# Substitutions in a nanobody against a bacterial cyclase

The starting design was a 118-residue nanobody that lay across a helix and neighbouring strands of a bacterial cyclase. All structures and changes in binding described here were computed predictions, not measurements.

Target sequence: MDLMITAHIKSSYEEWKGLFDADAGPRGDLCDEARTMVGKVDERTAIIALFDVDMAALGQRLNDPEFQKMTEPYVDHHDVYTIEPMAPPG

Starting nanobody: EVQLVESGGGLVQPGGSLRLSCTASGMISSNFFMGWYRQAPGNQRELAATILNPSFKIYADSVKGRFTISRDKNTVYLQMNSLKPEDTAVYYCHLEDLLGDGSSEDYWGQGTQVTVSS

Predicted starting complex, target first:
Amino acid sequence: MDLMITAHIKSSYEEWKGLFDADAGPRGDLCDEARTMVGKVDERTAIIALFDVDMAALGQRLNDPEFQKMTEPYVDHHDVYTIEPMAPPG
Amino acid sequence: EVQLVESGGGLVQPGGSLRLSCTASGMISSNFFMGWYRQAPGNQRELAATILNPSFKIYADSVKGRFTISRDKNTVYLQMNSLKPEDTAVYYCHLEDLLGDGSSEDYWGQGTQVTVSS
Repeated sequence: MDLMITAHIKSSYEEWKGLFDADAGPRGDLCDEARTMVGKVDERTAIIALFDVDMAALGQRLNDPEFQKMTEPYVDHHDVYTIEPMAPPG
Repeated sequence: EVQLVESGGGLVQPGGSLRLSCTASGMISSNFFMGWYRQAPGNQRELAATILNPSFKIYADSVKGRFTISRDKNTVYLQMNSLKPEDTAVYYCHLEDLLGDGSSEDYWGQGTQVTVSS
């Protein structure tokens, strides 16, 4: 499943980005990390695209108490929706 | 054994609203996604919305801003506003129980028809 995520950040963007980048190894077990995209909207908002997400593994990580402790200082909440590839032109 | 009981489907005009509900019974872990998939004739079943917890909800892009998912214990609700003919489908309650060993178990409701037509 491919996901678009808006992260609502409560730290600085740079602090959040550091945490996000450090998590690339474990995130690679959940999705195709080579395709992961991150964009800065402002100091409190990032947009993330994750591809080929394993939903069961994602849910287990999100509810892992150690993961929740690690992310709590940096993220207030996420808005998440599915994305699909655009149909090819013509 | 887990059972899902759905209600709330029906026929509405474009721009109308419906509220779906689904209650899960049986042995379920404390860690599960619960929500709704939908299937229109000739199409594959697709996610409409699912909720893991109040801080983590996922919507299909096609329903963003129009549908709102919520959960009270083992009951999930889907508030569907501004309905379009494209929302016409059978809506299936879905529960993915996330087991402690890294595996999961999927459960499906019987489906409820939602028809948006003038």

Residues are numbered sequentially along each chain, without an antibody numbering scheme.

All three nanobody loops met the target helix. In CDR1, Phe33 rested on the target's Met55 and Gly59, while Asn31 hydrogen-bonded to its Asn63. In CDR2, Leu52 lay along the helix and Asn53 also bonded to Asn63. From CDR3, Leu98 covered the target's Ala56, Gly59 and Gln60.

On the strand side, the nanobody's Phe56 and Ile58 bridged the helix and the target's Val80, and Tyr59 paired its backbone with the target's Val80 and Thr82. Framework residues Leu47 and Lys64 touched the target's Met1 and Tyr81, respectively.

Each variant carried one nanobody substitution and was compared with the baseline, the best design up to that point.

## Leu52 to Gly

Leu52, in CDR2, packed against the target's Gly59, Leu62 and Asn63. Changing it to Gly was predicted to weaken binding greatly. The variant had no reliable docked arrangement. Removing the side chain probably left nothing to engage this stretch of helix, and may also have loosened the loop.

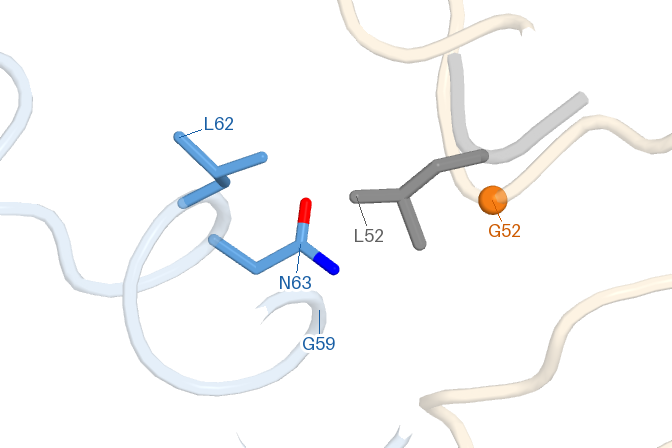
Leu52 to Gly, with the old side chain in gray, the new residue in orange and the target's Gly59, Leu62 and Asn63 in blue. These views use one predicted model apiece and draw its polar contacts as dashes; some don't hold up in repeat predictions, and the text doesn't count them.

## Leu99 to Gly

Leu99, in CDR3, made a backbone hydrogen bond to the target's Gln60. With Gly there, predicted affinity stayed about level with the baseline. Gly99 only grazed Gln60, and the nanobody's Ser103 lost its bond to that residue, but Leu98 gained one through the backbone. The loop seemed to have alternative ways of holding Gln60.

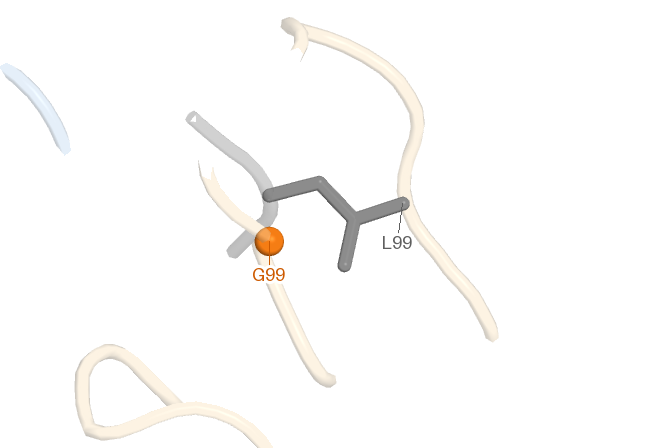
Leu99 to Gly, with no target residue near enough to be drawn.

## Leu52 to Ala

This substitution left a methyl group where Leu52 had met the target's Gly59, Leu62 and Asn63. Recognition of the target was expected to deteriorate sharply. No convincing complex emerged. Ala restricts the backbone more than Gly does, so flexibility alone seemed a poor explanation at this position; the side chain was probably too short to reach the helix.

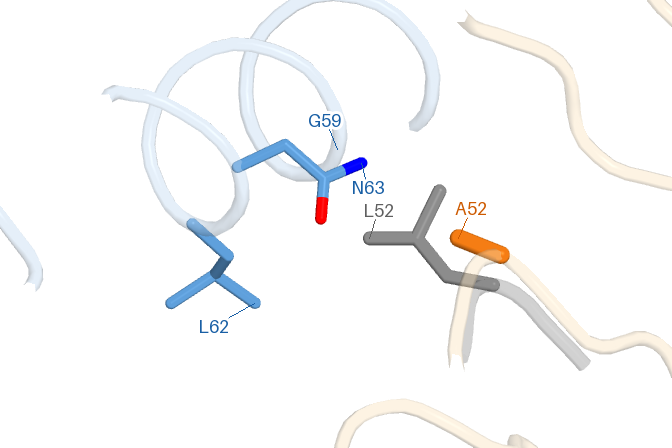
Leu52 to Ala, beside the target's Gly59, Leu62 and Asn63.

## Leu52 to Arg

Arg put a long, charged side chain in place of Leu52, against the same three helix residues. The prediction read as a large loss of affinity. The model could not place the nanobody with confidence. Arg was probably too long for the space, and its charge would have been costly to bury beside the target's Leu62.

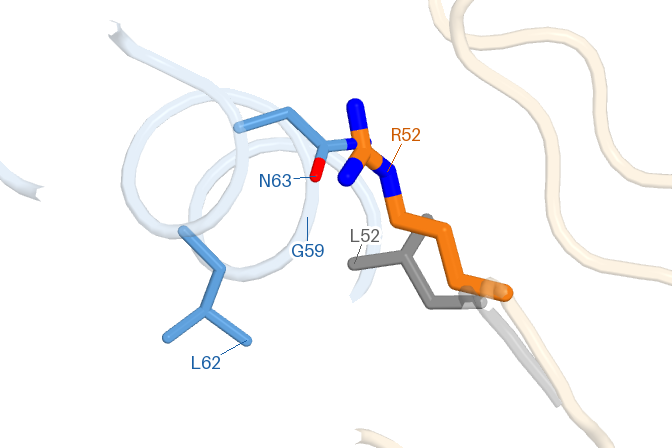
Leu52 to Arg, laid onto the baseline's pose, with the target's Gly59, Leu62 and Asn63.

## Leu98 to Gln

Leu98, in CDR3, lay on the target's Ala56, Gly59 and Gln60. With Gln in its place, the target was predicted to be engaged far less well. The binding mode became uncertain. Gln is close to Leu in size, which pointed to polarity: the small Ala and Gly offer a flat surface with little to satisfy a buried amide.

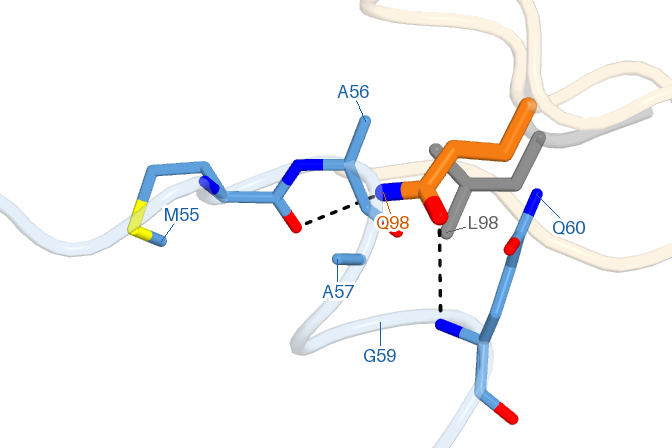
Leu98 to Gln, with the target's Met55, Ala56, Ala57, Gly59 and Gln60.

## Phe56 to Ala

Phe56, in CDR2, touched the target's Leu58, Leu62 and Val80. Trimming it to Ala left predicted binding essentially as it was. Ala56 hardly reached Leu62. The target's Gln60 gained a hydrogen bond from the nanobody's Asn31 but lost its packing with Leu98 and its bond with Ser103. Despite its contacts, the ring apparently contributed little that could not be made up elsewhere.

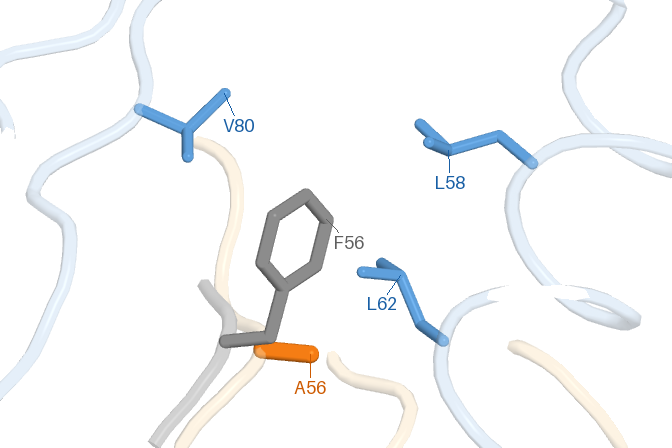
Phe56 to Ala, near the target's Leu58, Leu62 and Val80.

## Leu98 to Gly

Gly removed the side chain with which Leu98 covered the target's Ala56, Gly59 and Gln60. Computed affinity fell far below the baseline. No dependable pose was found. Together with the Gln variant, this suggested that the position needed both bulk and nonpolar character.

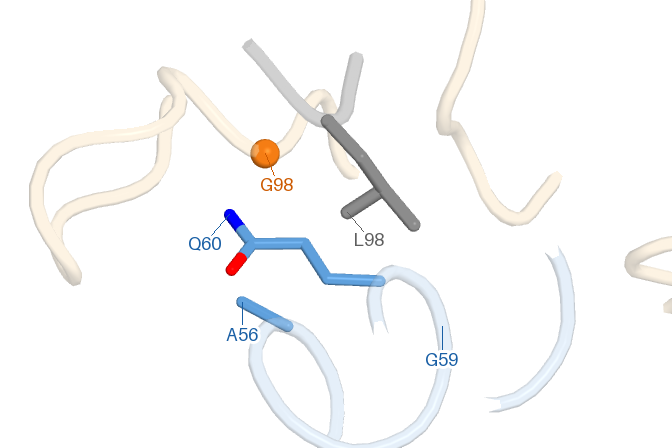
Leu98 to Gly, opposite the target's Ala56, Gly59 and Gln60.

## Leu52 to Phe

Phe offered a larger hydrophobic group where Leu52 contacted the target's Gly59, Leu62 and Asn63. Recognition was predicted to become much poorer. The nanobody had no well-defined position on the target. Hydrophobicity was evidently not enough, and the rigid ring probably crowded the helix.

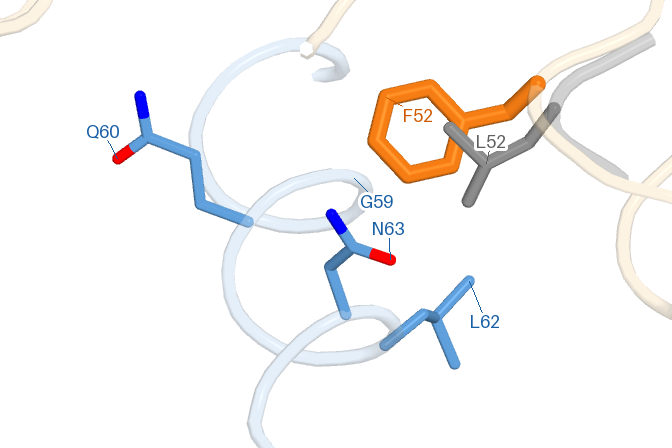
Leu52 to Phe, with the target's Gly59, Gln60, Leu62 and Asn63.

## Ile58 to Gly

Ile58, in CDR2, sat against the target's Met55 and Val80. For Gly here, the prediction indicated a heavy loss of affinity. The docking was no longer trustworthy. The substitution probably opened a cavity between the target's helix and strand, and may have destabilized the adjacent backbone pairing at the nanobody's Tyr59.

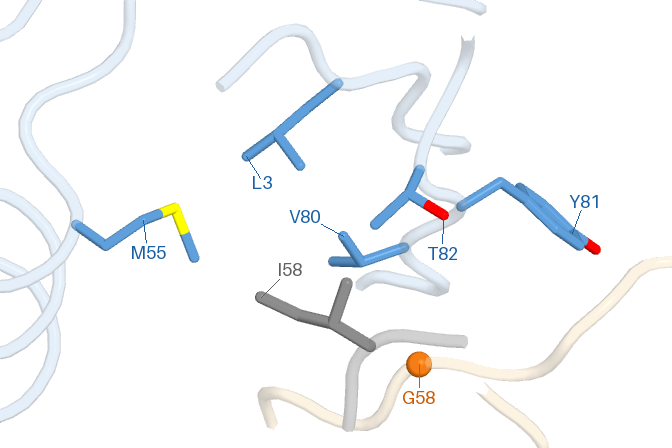
Ile58 to Gly, with the target's Leu3, Met55, Val80, Tyr81 and Thr82.

## Lys57 to Leu

Lys57, in CDR2, only brushed the target's Val80. With Leu in place, modelled engagement was about as good as the baseline's. Leu57 remained just as peripheral, and the nanobody's Ile58 lost its packing on the target's Met55. This side chain probably pointed away from the interface, leaving the added hydrophobic surface with no partner.

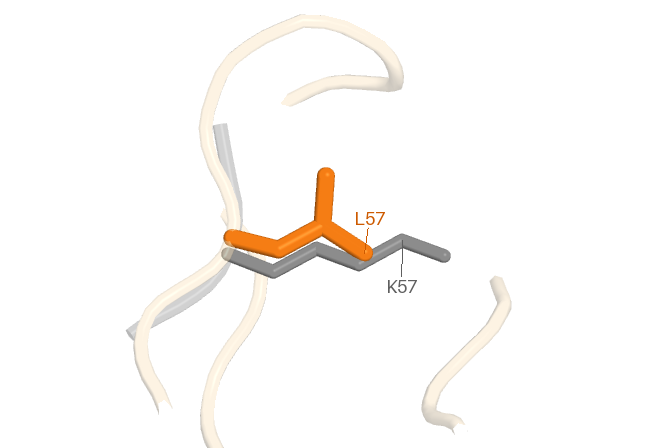
Lys57 to Leu, with no target residue within drawing range.

## Leu52 to Thr

Thr brought a small, branched side chain with a hydroxyl to Leu52's place against the target's Gly59, Leu62 and Asn63. Predicted binding was left much as before. Thr52 gave up the packing but hydrogen-bonded to Asn63, while the nanobody's Ser103 lost its bond to the target's Gln60. The new bond plausibly offset the lost packing, an option unavailable to Gly or Ala, without the bulk of Arg or Phe.

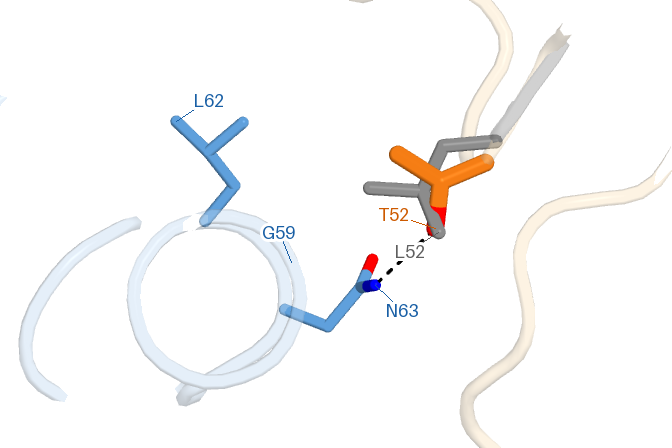
Leu52 to Thr, beside the target's Gly59, Leu62 and Asn63.

## Phe56 to Tyr

Tyr added a hydroxyl to the Phe56 ring, which lay on the target's Leu58, Leu62 and Val80. Computed affinity showed no real departure from the baseline. Tyr56 packed on the target's Leu62 and His78, and the nanobody's Ile58 slipped off the target's Met55. As with Ala, the position behaved like a tolerant edge of the interface.

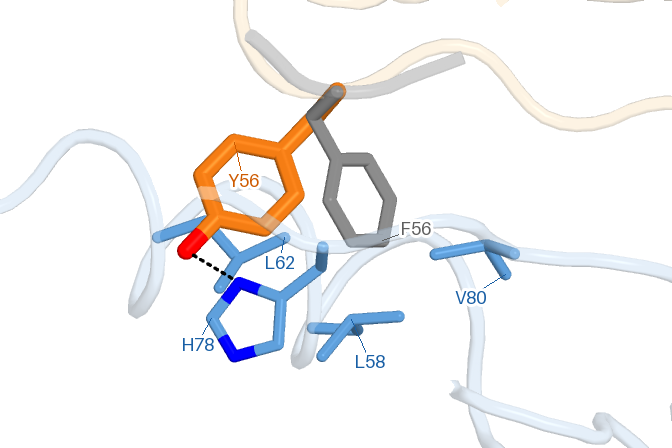
Phe56 to Tyr, with the target's Leu58, Leu62, His78 and Val80.

## Gly102 to Met

Gly102, in CDR3, was in marginal contact with the target's Gln60. Recognition was expected to continue about unaltered with Met there. Met102 made a backbone hydrogen bond to Gln60 but gained no packing. Another bond to this apparently exposed residue probably did little more than replace one with water.

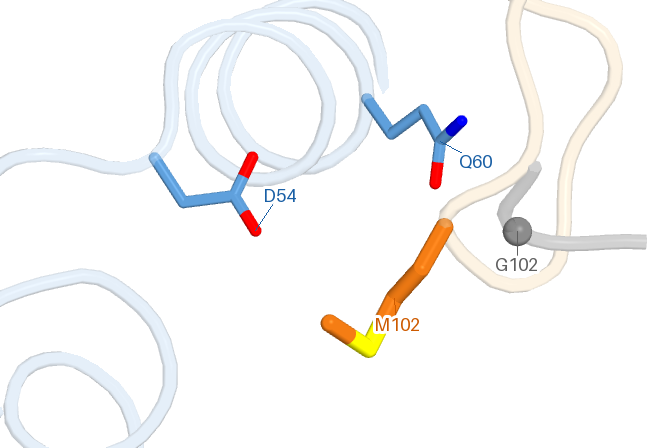
Gly102 to Met, near the target's Asp54 and Gln60.

## Glu96 to Leu

Glu96, in CDR3, scarcely touched the target's Met55 and Ala56. The prediction for Leu read as a large gain in affinity, and this variant became the baseline. Leu96 packed on both residues, and the nanobody's Ile58 gained contact with the target's Leu3. The likely reason was twofold: a carboxylate no longer sat beside a nonpolar patch, and a hydrophobic side chain now covered it.

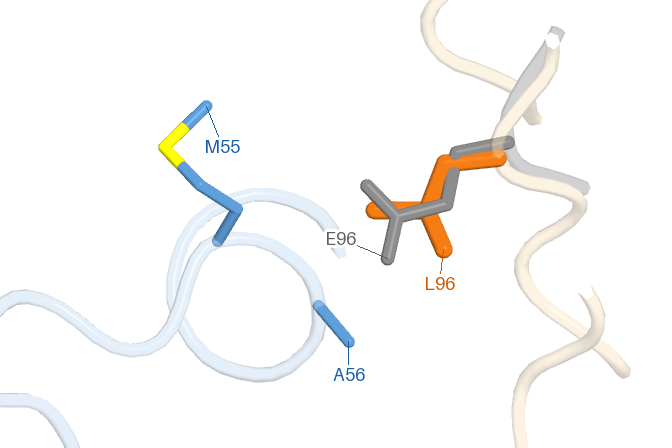
Glu96 to Leu, against the target's Met55 and Ala56.

## Phe33 to Trp

Phe33, in CDR1, rested on the target's Met55 and Gly59. With Trp added to the Leu96 design, the target was predicted to be engaged better, and the substitution was carried forward. Trp33 kept both contacts, extended to the target's Leu58 and Leu62, and hydrogen-bonded to the backbone of Met55. The nanobody's Leu52 regained packing on Gly59, while Phe56 lost the target's Leu58 and Val80.

Lacking a side chain, the target's Gly59 probably let the broad indole lie close to the helix, and the ring NH supplied a donor that Phe did not have.

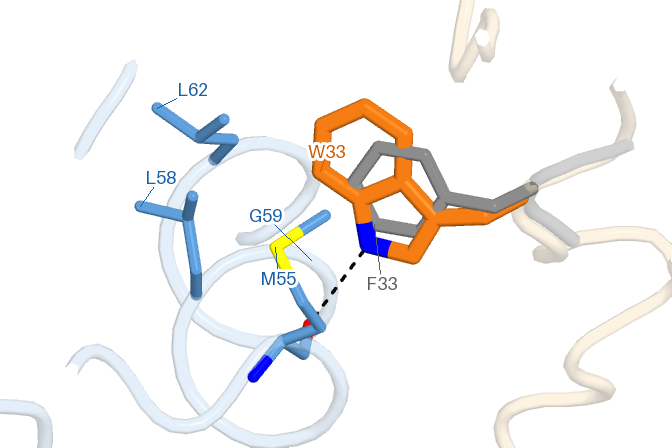
Phe33 to Trp, against the target's Met55, Leu58, Gly59 and Leu62.

## Tyr59 to Leu

Tyr59, in CDR2, made main-chain hydrogen bonds with the target's Val80 and Thr82 and, in this baseline, packed on Tyr81. Leu left predicted binding roughly unchanged. Leu59 preserved all of these interactions. The position seemed to work chiefly through its backbone, with no need for an aromatic ring.

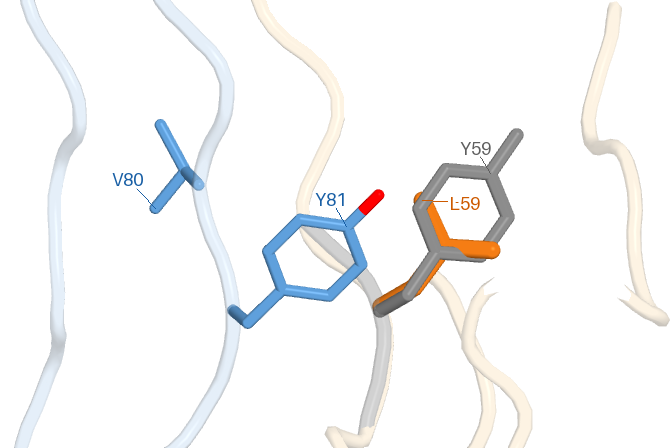
Tyr59 to Leu, beside the target's Val80 and Tyr81.

## Trp33 to Asn

Trp33 covered the target's Met55, Leu58, Gly59 and Leu62 and bonded to the Met55 backbone. With Asn, predicted affinity declined from the baseline. Asn33 only skimmed the target's Gly59 and Asn63.

The neighbours rearranged. The nanobody's Leu52 traded packing on Gly59 and Asn63 for packing on the target's Leu58 and a backbone bond to Asn63. Its Asn31 stopped packing on Asn63, and Ser55 reached the target's His77. These shifts apparently could not replace a large ring on the helix.

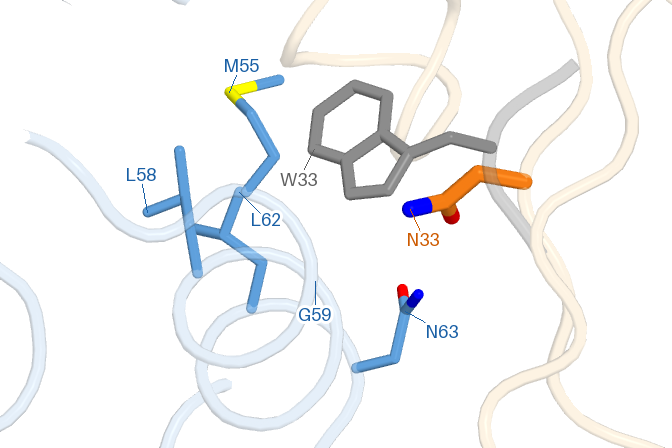
Trp33 to Asn, with the target's Met55, Leu58, Gly59, Leu62 and Asn63.

## Asn31 to His

Asn31, in CDR1, both packed on the target's Asn63 and hydrogen-bonded to it. Recognition was expected to stay about the same with His. His31 retained only the packing. The nanobody's Asn53 also lost its bond to Asn63, and Leu52 lost contact with the target's Gly59. The contacts did not explain why these losses cost so little.

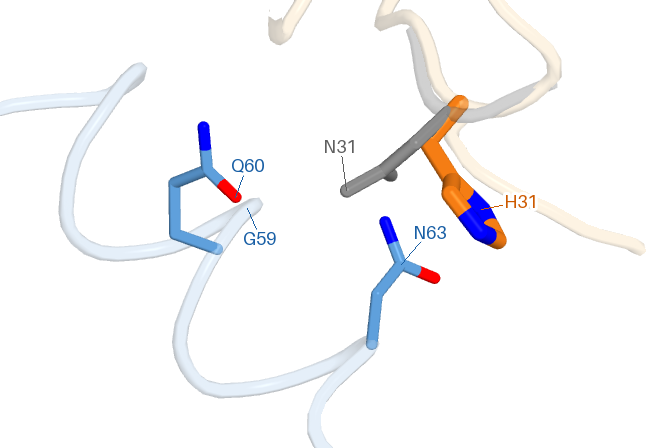
Asn31 to His, near the target's Gly59, Gln60 and Asn63.

## The final design

The best design carried two substitutions, Glu96 to Leu and Phe33 to Trp. It was predicted to bind far better than the start, with a confidently modelled interface.

Final nanobody: EVQLVESGGGLVQPGGSLRLSCTASGMISSNFWMGWYRQAPGNQRELAATILNPSFKIYADSVKGRFTISRDKNTVYLQMNSLKPEDTAVYYCHLLDLLGDGSSEDYWGQGTQVTVSS

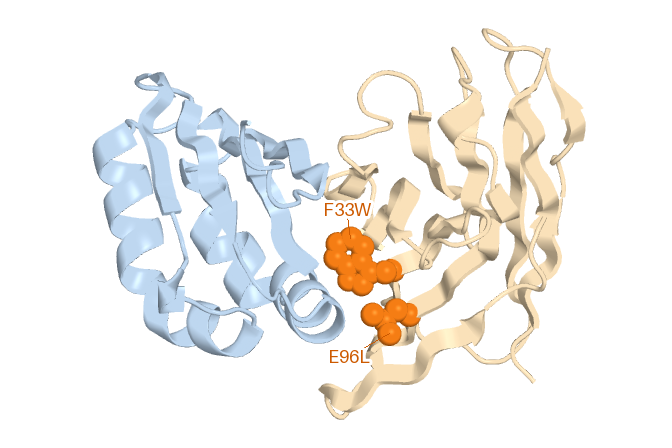
The final complex, with the target in pale blue, the nanobody in pale orange and the substituted Trp33 and Leu96 side chains as orange spheres.

## What this target wants from a binder

The predictions favored close, nonpolar coverage of the target helix from Met55 to Leu62. That meant a broad ring with a hydrogen-bond donor at nanobody position 33, where Trp surpassed Phe and Asn, and Leu at 96 and 98. Position 52 called for moderate size, either Leu for packing or Thr for a bond to the target's Asn63. On the strand side, the models favored keeping the hydrophobic Ile58 beside the backbone pairing of position 59.

They disfavored an acidic residue at nanobody position 96, a polar amide at 33 or 98, Gly at 58 or 98, and very small or bulky residues at 52. The substitutions tried at 31, 56, 57, 59, 99 and 102 made little predicted difference, and rearranging hydrogen bonds to the target's Gln60 and Asn63 brought no gain. The predicted improvements both came from fuller packing around the target's Met55.